Reading a Helical Surface: Sixteen Rounds of Mutation on a Small Binder

A tryptophan stands out on this target: a broad, flat aromatic side chain on a surface built mostly from helices, with leucines and isoleucines beside it and charged residues around them. The target is a coiled coil domain-containing protein from bacteria, and the sequence used may be one domain of it. The binder is a minibinder of 81 residues. Every structure and every outcome described here is computed; none has been measured in an assay.

Target sequence: MDSKEAYKQKLNAQIKEWNAQINLLNAKIENKGADMKLKYSKELDALKEKQDDVLQKIKELDESTTENWEKIKVTADQMLSDLKTGLNNAISRLK
Starting binder sequence: SNEEDEGEELLVALIKNVLAFVKLLNKIIKDLEESGDDSEETKELIEALKEFPKPIIEALIENPPESEEGKAVINEIIALQ

Backbone model:
């Protein structure tokens, strides 16, 4: 398995983890208060659609062979790391 | 080149994902603020949700994508702040 294919598998896993953390946050918020009758289905559907777009773009990288690839990796890695950190922090605030 | 387009398209897709997520967070924050729950736990959660996107937005401002589409999505995210 080459390094680009390994990285694409890592990205896929990170997107799936991001989705799981969002669902956990939403579930904890829905359980928080009796007066919060929150329905975020449209917003979650929109977010899942955008996640599917990312997964499709990851598949398209199979065609890429460039050194610019390393710069793209650094930017994407930082973005996903910041998302994970922020989500973990928010989730930790809930019992 | 095609290489830059593929990489740029991935970045744009990720930034659009961040936009959708910021929209979700803003709705959650607004609902929490309107809930009448004045507990310290709720206040701390609201603050954490408000702080969440700031490092991401700052990084994108400092190192924006090359495409006009990507820059436009960043501006849309900033406008939601």
């Amino acid at each position: 398995m080459d390094s680009k294919e390994a990285y694409k598998q890592k990205l896929n896993a990170q997107i799936k983890e991001w989705n799981a953390q969002i669902n956990l946050l939403n579930a904890k918020i829905e359980n928080k208060g009796a007066d919060m009758k929150l329905k975020y289905s449209k917003e979650l559907d929109a977010l899942k659609e955008k996640q599917d777009d990312v997964l499709q773009k990851i598949k398209e990288l199979d065609e890429s062979t460039t050194e610019n690839w390393e710069k793209i990796k650094v930017t994407a890695d930082q973005m996903l790391s910041d998302l994970k950190t922020g989500l973990n922090n928010a989730i930790s605030r809930l019992k | 080149s095609n290489e830059e387009d593929e990489g740029e398209e991935l970045l744009v897709a990720l930034i659009k994902n961040v936009l959708a997520f910021v929209k979700l967070l803003n709705k959650i924050i607004k609902d929490l603020e309107e809930s009448g729950d004045d507990s310290e736990e709720t206040k701390e959660l609201i603050e954490a949700l408000k702080e969440f996107p700031k490092p991401i937005i700052e990084a994108l401002i400092e190192n924006p994508p090359e495409s006009e589409e990507g820059k436009a999505v960043i501006n849309e995210i900033i406008a939601l702040q």

The tryptophan is target Trp18. In the starting model, binder Phe21 covers it, together with target Ile22, Leu47, Leu83 and Leu87. Two binder helices supply most of the interface. The first runs past target Thr75, Met79, Val54 and Leu47 towards Tyr40, while the second lies against Ala90, Arg93, Leu94 and Leu83. Around the edge, binder acids meet target lysines and arginines. Each round below is compared with the parent sequence, meaning the best design up to that point.

1. Round 1 makes the mutation Glu9Arg, on the first helix. It is predicted to leave binding about the same, and the parent sequence stays as it is. Glu9 forms a salt bridge with target Lys57 but also sits near target Glu60, a like charge. Arg9 still packs against Lys57, without the salt bridge. A lost attraction and a relieved repulsion may roughly cancel.

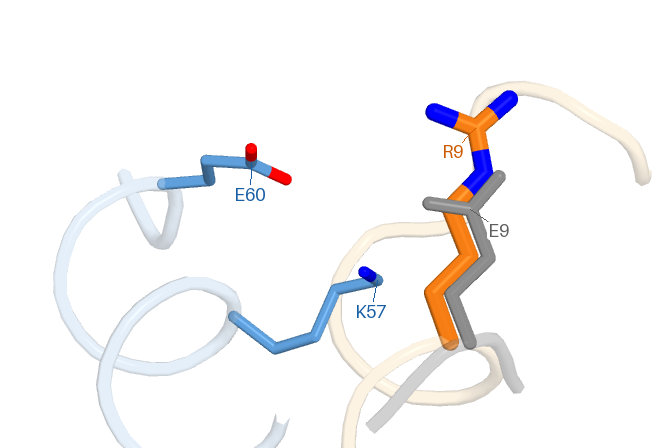
Close-up of Glu9Arg with target residues Lys57 and Glu60; the old side chain is gray, the new one orange and the target's residues blue. In every panel, a dashed line is a polar contact in that particular model; the discussion ignores those that don't recur across predictions.

2. Round 2 combines four mutations: Glu3Asp, Leu24Glu, Ser39Asp and Leu45Ala. The set is predicted to impair binding severely, and the parent sequence is kept. In the parent, Leu24 packs against target Tyr40 and Glu43, and Leu45 against Ala90, Arg93 and Leu94; Glu3 and Ser39 contribute little. The variant's placement on the target is not predicted with confidence, so it has no reliable new contacts to compare. Putting an acid near Glu43 and trimming Leu45 both look unfavorable, but the round cannot separate them.

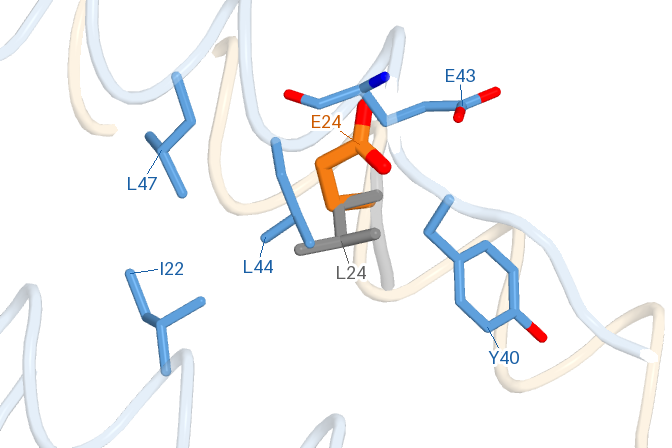
Close-up of Leu24Glu, laid onto the earlier design's pose, with target residues Ile22, Tyr40, Glu43, Leu44 and Leu47.

3. Round 3 tests Asp31Pro, near the end of the first helix. The variant is expected to be a far weaker binder, so the parent sequence remains. Asp31 packs against target Leu38 and hydrogen-bonds to Tyr40. With proline, the model no longer settles on a trustworthy bound arrangement. A likely reason is that proline offers no acid group for this polar corner and also fits poorly within a helix.

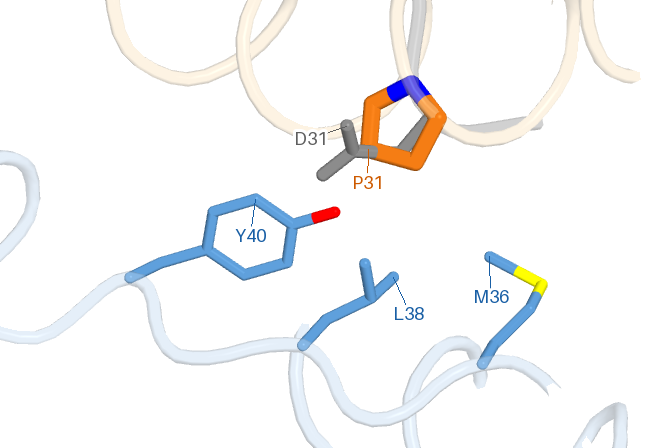
Close-up of Asp31Pro, laid onto the earlier design's pose, with target residues Met36, Leu38 and Tyr40.

4. Round 4 brings Ile56Leu, on the second helix. It is predicted to impair binding, and the parent sequence does not change. Ile56 packs against target Asp82 and Leu83; Leu56 keeps both and adds Met79. Elsewhere, the salt bridge between binder Asp37 and target Lys32 disappears. The local contacts do not explain the decline, since they grow rather than shrink.

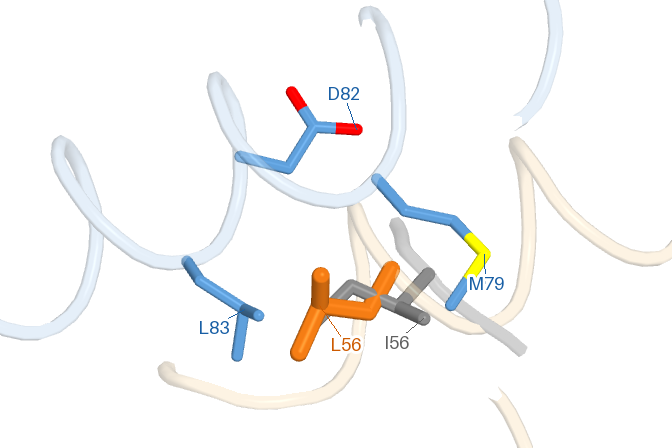
Close-up of Ile56Leu with target residues Met79, Asp82 and Leu83.

5. Round 5 makes Leu14Ile, in the middle of the first helix. This is expected to reduce affinity by a large margin, and the parent sequence holds. Leu14 touches target Val54, Ala76 and Met79, whereas Ile14 loses Ala76. At a distance, Asp37 and Thr42 lose their links to target Lys32, and Glu41 loses its hydrogen bond to the backbone of Lys95. The two side chains match in size and polarity, so the single lost local contact hardly accounts for so large a drop.

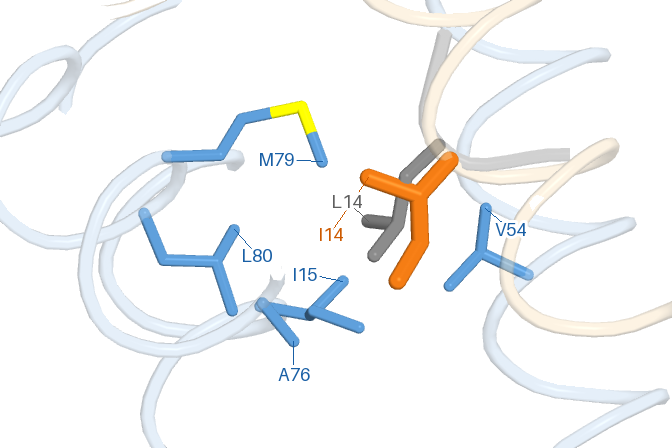
Close-up of Leu14Ile with target residues Ile15, Val54, Ala76, Met79 and Leu80.

6. Round 6 introduces Leu11Phe, on the first helix. It is predicted to improve binding, and Phe11 enters the parent sequence. Leu11 packs only against target Thr75; Phe11 keeps that contact and reaches Ile72. Neighboring Leu10 also gains Ile58 and Trp69, although Leu14 loses Val54 and Glu41 loses its hydrogen bond to the Lys95 backbone. The larger aromatic ring probably helps by covering more nonpolar surface.

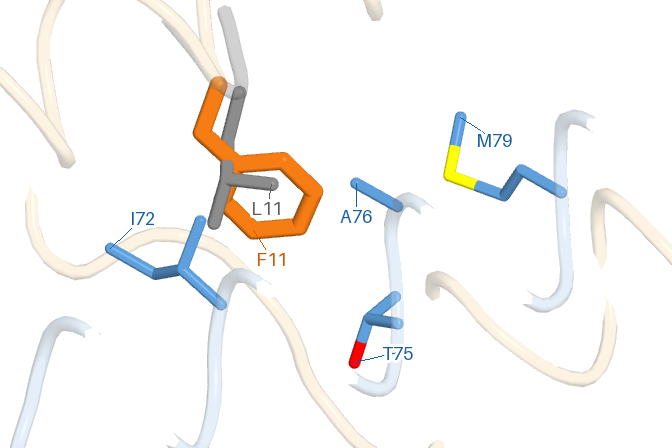
Close-up of Leu11Phe with target residues Ile72, Thr75, Ala76 and Met79.

7. Round 7 tries Glu6Ser, at the start of the first helix. The variant is expected to be a stronger binder, and Ser6 joins Phe11 in the parent sequence. Glu6 packs against target Leu61 and Asp62 and hydrogen-bonds to the backbone of Asp62. Ser6 keeps the Leu61 contact and that hydrogen bond, then adds another to Asp62 itself. Removing a negative charge from beside an acid plausibly contributes.

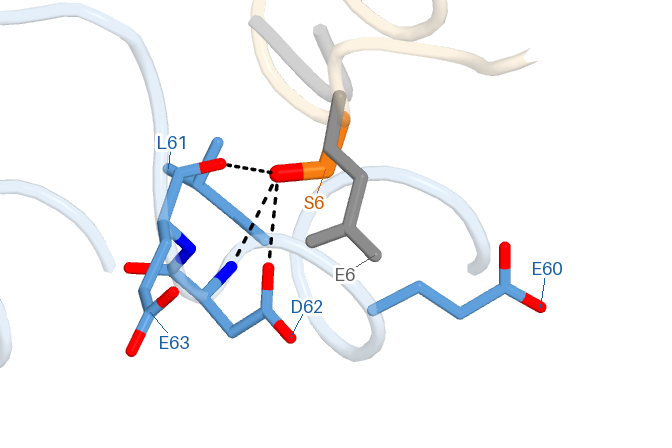
Close-up of Glu6Ser with target residues Glu60, Leu61, Asp62 and Glu63.

8. Round 8 joins Asp5Ser, Leu10Thr, Lys16Glu and Glu44Trp. Together they are predicted to impair binding drastically, leaving the parent sequence unchanged. Before the mutations, Leu10 packs against target Lys57, Ile58, Leu61 and Trp69, and Glu44 forms a salt bridge with Arg93. Asp5 and Lys16 make only marginal contacts. The variant's bound position is too uncertain to read. Losing nonpolar bulk at 10 and negative charge at 44 are both plausible causes, but neither is isolated.

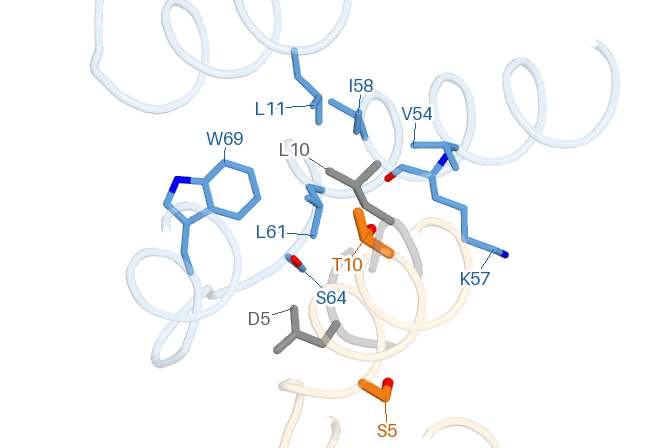
Close-up of Leu10Thr and Asp5Ser with target residues Leu11, Val54, Lys57, Ile58, Leu61, Ser64 and Trp69.

9. Round 9 returns to position 24 with Leu24Ile alone. It is predicted to make binding worse, and the parent sequence stands. Leu24 packs against target Tyr40 and Glu43. Ile24 keeps Glu43 and picks up Leu44 and Leu47, but gives up Tyr40. Losing that aromatic partner may matter more than the added leucine contacts, though the evidence is thin.

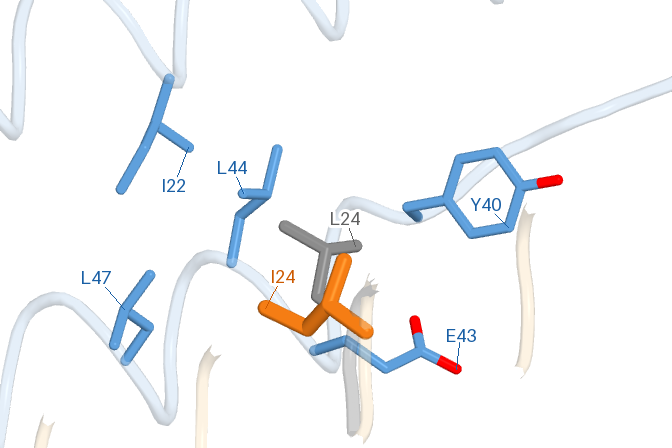
Close-up of Leu24Ile with target residues Ile22, Tyr40, Glu43, Leu44 and Leu47.

10. Round 10 places a larger side chain at position 10 with Leu10Phe. Binding is expected to stay about the same, so the parent sequence is retained. Leu10 packs against target Lys57, Ile58, Leu61 and Trp69. Phe10 gives up Lys57 but keeps the other three and adds Leu11, Val54, Ile72 and Ala76. The contacts do not show why this wider reach brings no predicted benefit.

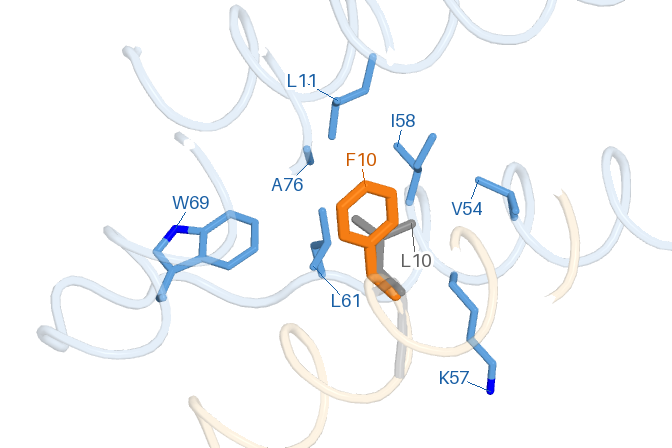
Close-up of Leu10Phe with target residues Leu11, Val54, Lys57, Ile58, Leu61, Trp69 and Ala76.

11. Round 11 replaces the residue over the tryptophan, with Phe21Thr. Predicted affinity is practically unaltered, and the parent sequence keeps Phe21. The phenylalanine packs against target Trp18, Ile22, Leu47, Leu83 and Leu87; Thr21 retains only a hydrogen bond to Trp18. Nearby, binder Val18 now packs against Trp18 and Leu24 against Ile22. These shifts may partly compensate for the lost aromatic bulk.

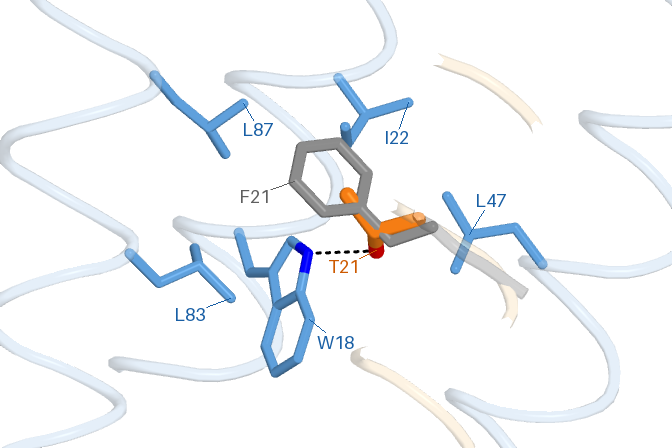
Close-up of Phe21Thr with target residues Trp18, Ile22, Leu47, Leu83 and Leu87.

12. Round 12 combines Asp31Glu, Ala48Thr, Pro55Met and Glu66Leu. The set is predicted to bind about as well as the parent sequence, which is not replaced. Asp31 now forms a salt bridge with target Lys39 and hydrogen-bonds to Tyr40; Glu31 instead packs against Met36 and Lys39. Thr48 gains packing on Asn89 and Ala90 and a hydrogen bond to Arg93, Met55 stays on Asp82, and Leu66 packs against Asn68. Gains and losses could be offsetting one another within the set.

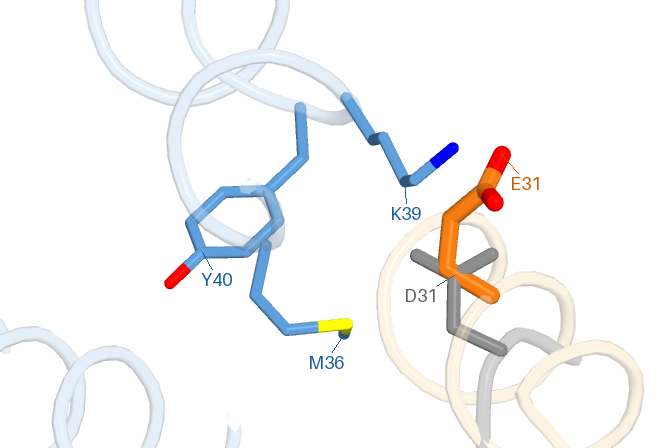
Close-up of Asp31Glu with target residues Met36, Lys39 and Tyr40.

13. Round 13 makes Asp31Asn on its own. It is predicted to impair binding heavily, and the parent sequence is retained. Asp31 has its salt bridge with target Lys39 and its contacts with Tyr40; the asparagine variant has no dependable predicted placement. Asparagine is close to aspartate in size but carries no charge, which suggests that the negative charge matters beside Lys39.

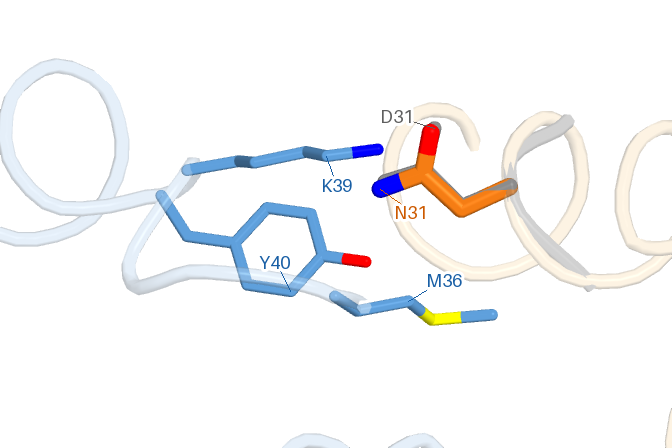
Close-up of Asp31Asn, laid onto the earlier design's pose, with target residues Met36, Lys39 and Tyr40.

14. Round 14 brings together Leu10Met, Asn17Ala, Ile28Met and Phe52Met. The combination is expected to enhance affinity, and all four mutations enter the parent sequence. Met10 keeps target Lys57 and Trp69 and gains Leu11, but loses Ile58 and Leu61. Ala17 stays on Trp18 and Lys50 while giving up Gln51 and Val54. Met28 adds Leu25 and Asn26 to Ile29 and Tyr40, and Met52 keeps Gly86 and Leu87 but not Leu83. Flexible methionines may suit this uneven nonpolar surface, yet no single mutation can claim the gain.

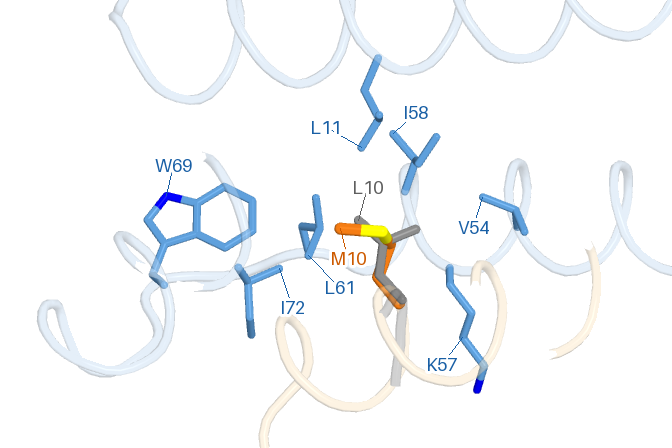
Close-up of Leu10Met with target residues Leu11, Val54, Lys57, Ile58, Leu61, Trp69 and Ile72.

15. Round 15 unites Asp5Glu, Phe11His, Lys23Leu and Glu41Trp. The result is predicted to be a much weaker binder, so the parent sequence survives. There, Asp5 hydrogen-bonds to target Asn68, Phe11 packs against Ile72 and Thr75, and Glu41 forms a salt bridge with Lys32, packs against Leu94 and hydrogen-bonds to the Lys95 backbone. Lys23 lies at the margin of Glu43. No confident arrangement emerges for the variant. Loss of the acid at 41 is one credible cause among several.

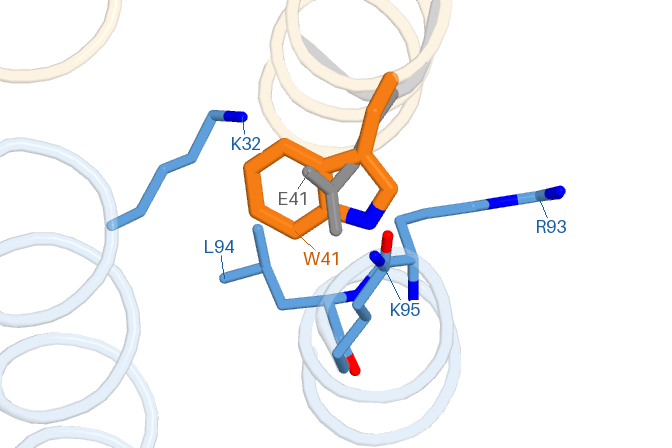
Close-up of Glu41Trp, laid onto the earlier design's pose, with target residues Lys32, Arg93, Leu94 and Lys95.

16. Round 16 makes Leu32Phe, near the end of the first helix. It is predicted to leave affinity about where it was, and the parent sequence is not changed. Leu32 only grazes target Ile29, while Phe32 packs against Ile29, Lys32, Gly33, Met36 and Leu38. Why so much added contact yields no predicted gain is not evident from the model.

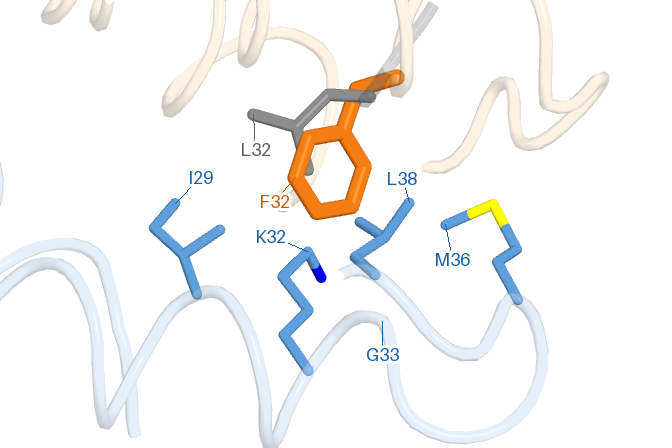
Close-up of Leu32Phe with target residues Ile29, Lys32, Gly33, Met36 and Leu38.

The best design overall is therefore the parent sequence established in round 14, carrying Glu6Ser, Leu10Met, Leu11Phe, Asn17Ala, Ile28Met and Phe52Met. It is predicted to bind far more strongly than the starting design.

Final binder sequence: SNEEDSGEEMFVALIKAVLAFVKLLNKMIKDLEESGDDSEETKELIEALKEMPKPIIEALIENPPESEEGKAVINEIIALQ

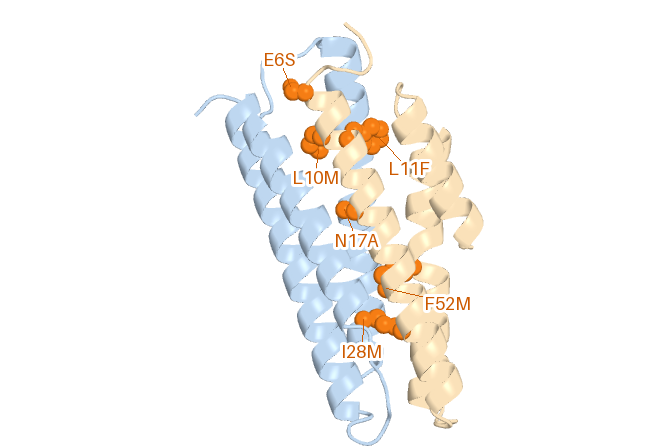
The whole final complex, with the target pale blue, the binder pale orange and the side chains that differ from the start shown as orange spheres.

What this target wants from a binder, as far as the predictions show, is a nonpolar face framed by well-placed acids. On the first helix, they favor phenylalanine at 11, against target Ile72 and Thr75, and leucine rather than isoleucine at 14 and 24. On the second helix, they favor isoleucine over leucine at 56. Position 10 sits by Trp69 and accepts leucine or phenylalanine about equally; methionine there, like alanine at 17 and methionine at 28 and 52, is supported only as part of a successful set. Phe21 covers Trp18 in the final model, yet threonine is predicted to do about as well.

Charge needs matching to its surroundings. An acid at 31 suits Lys39: asparagine and proline are each predicted to be very costly, while glutamate is tolerated within a neutral set. Acids at 37, 41 and 44 face Lys32 or Arg93 and look worth keeping, although none has been tested alone. Near Asp62, small, uncharged serine at 6 is favored over glutamate. Position 9 tolerates either charge.

The predictions advise against proline or a neutral side chain at 31, and against assuming that similar nonpolar residues are interchangeable. They also caution against counting contacts as proof of gain: phenylalanine at 10 and at 32 touches more of the target without any expected benefit.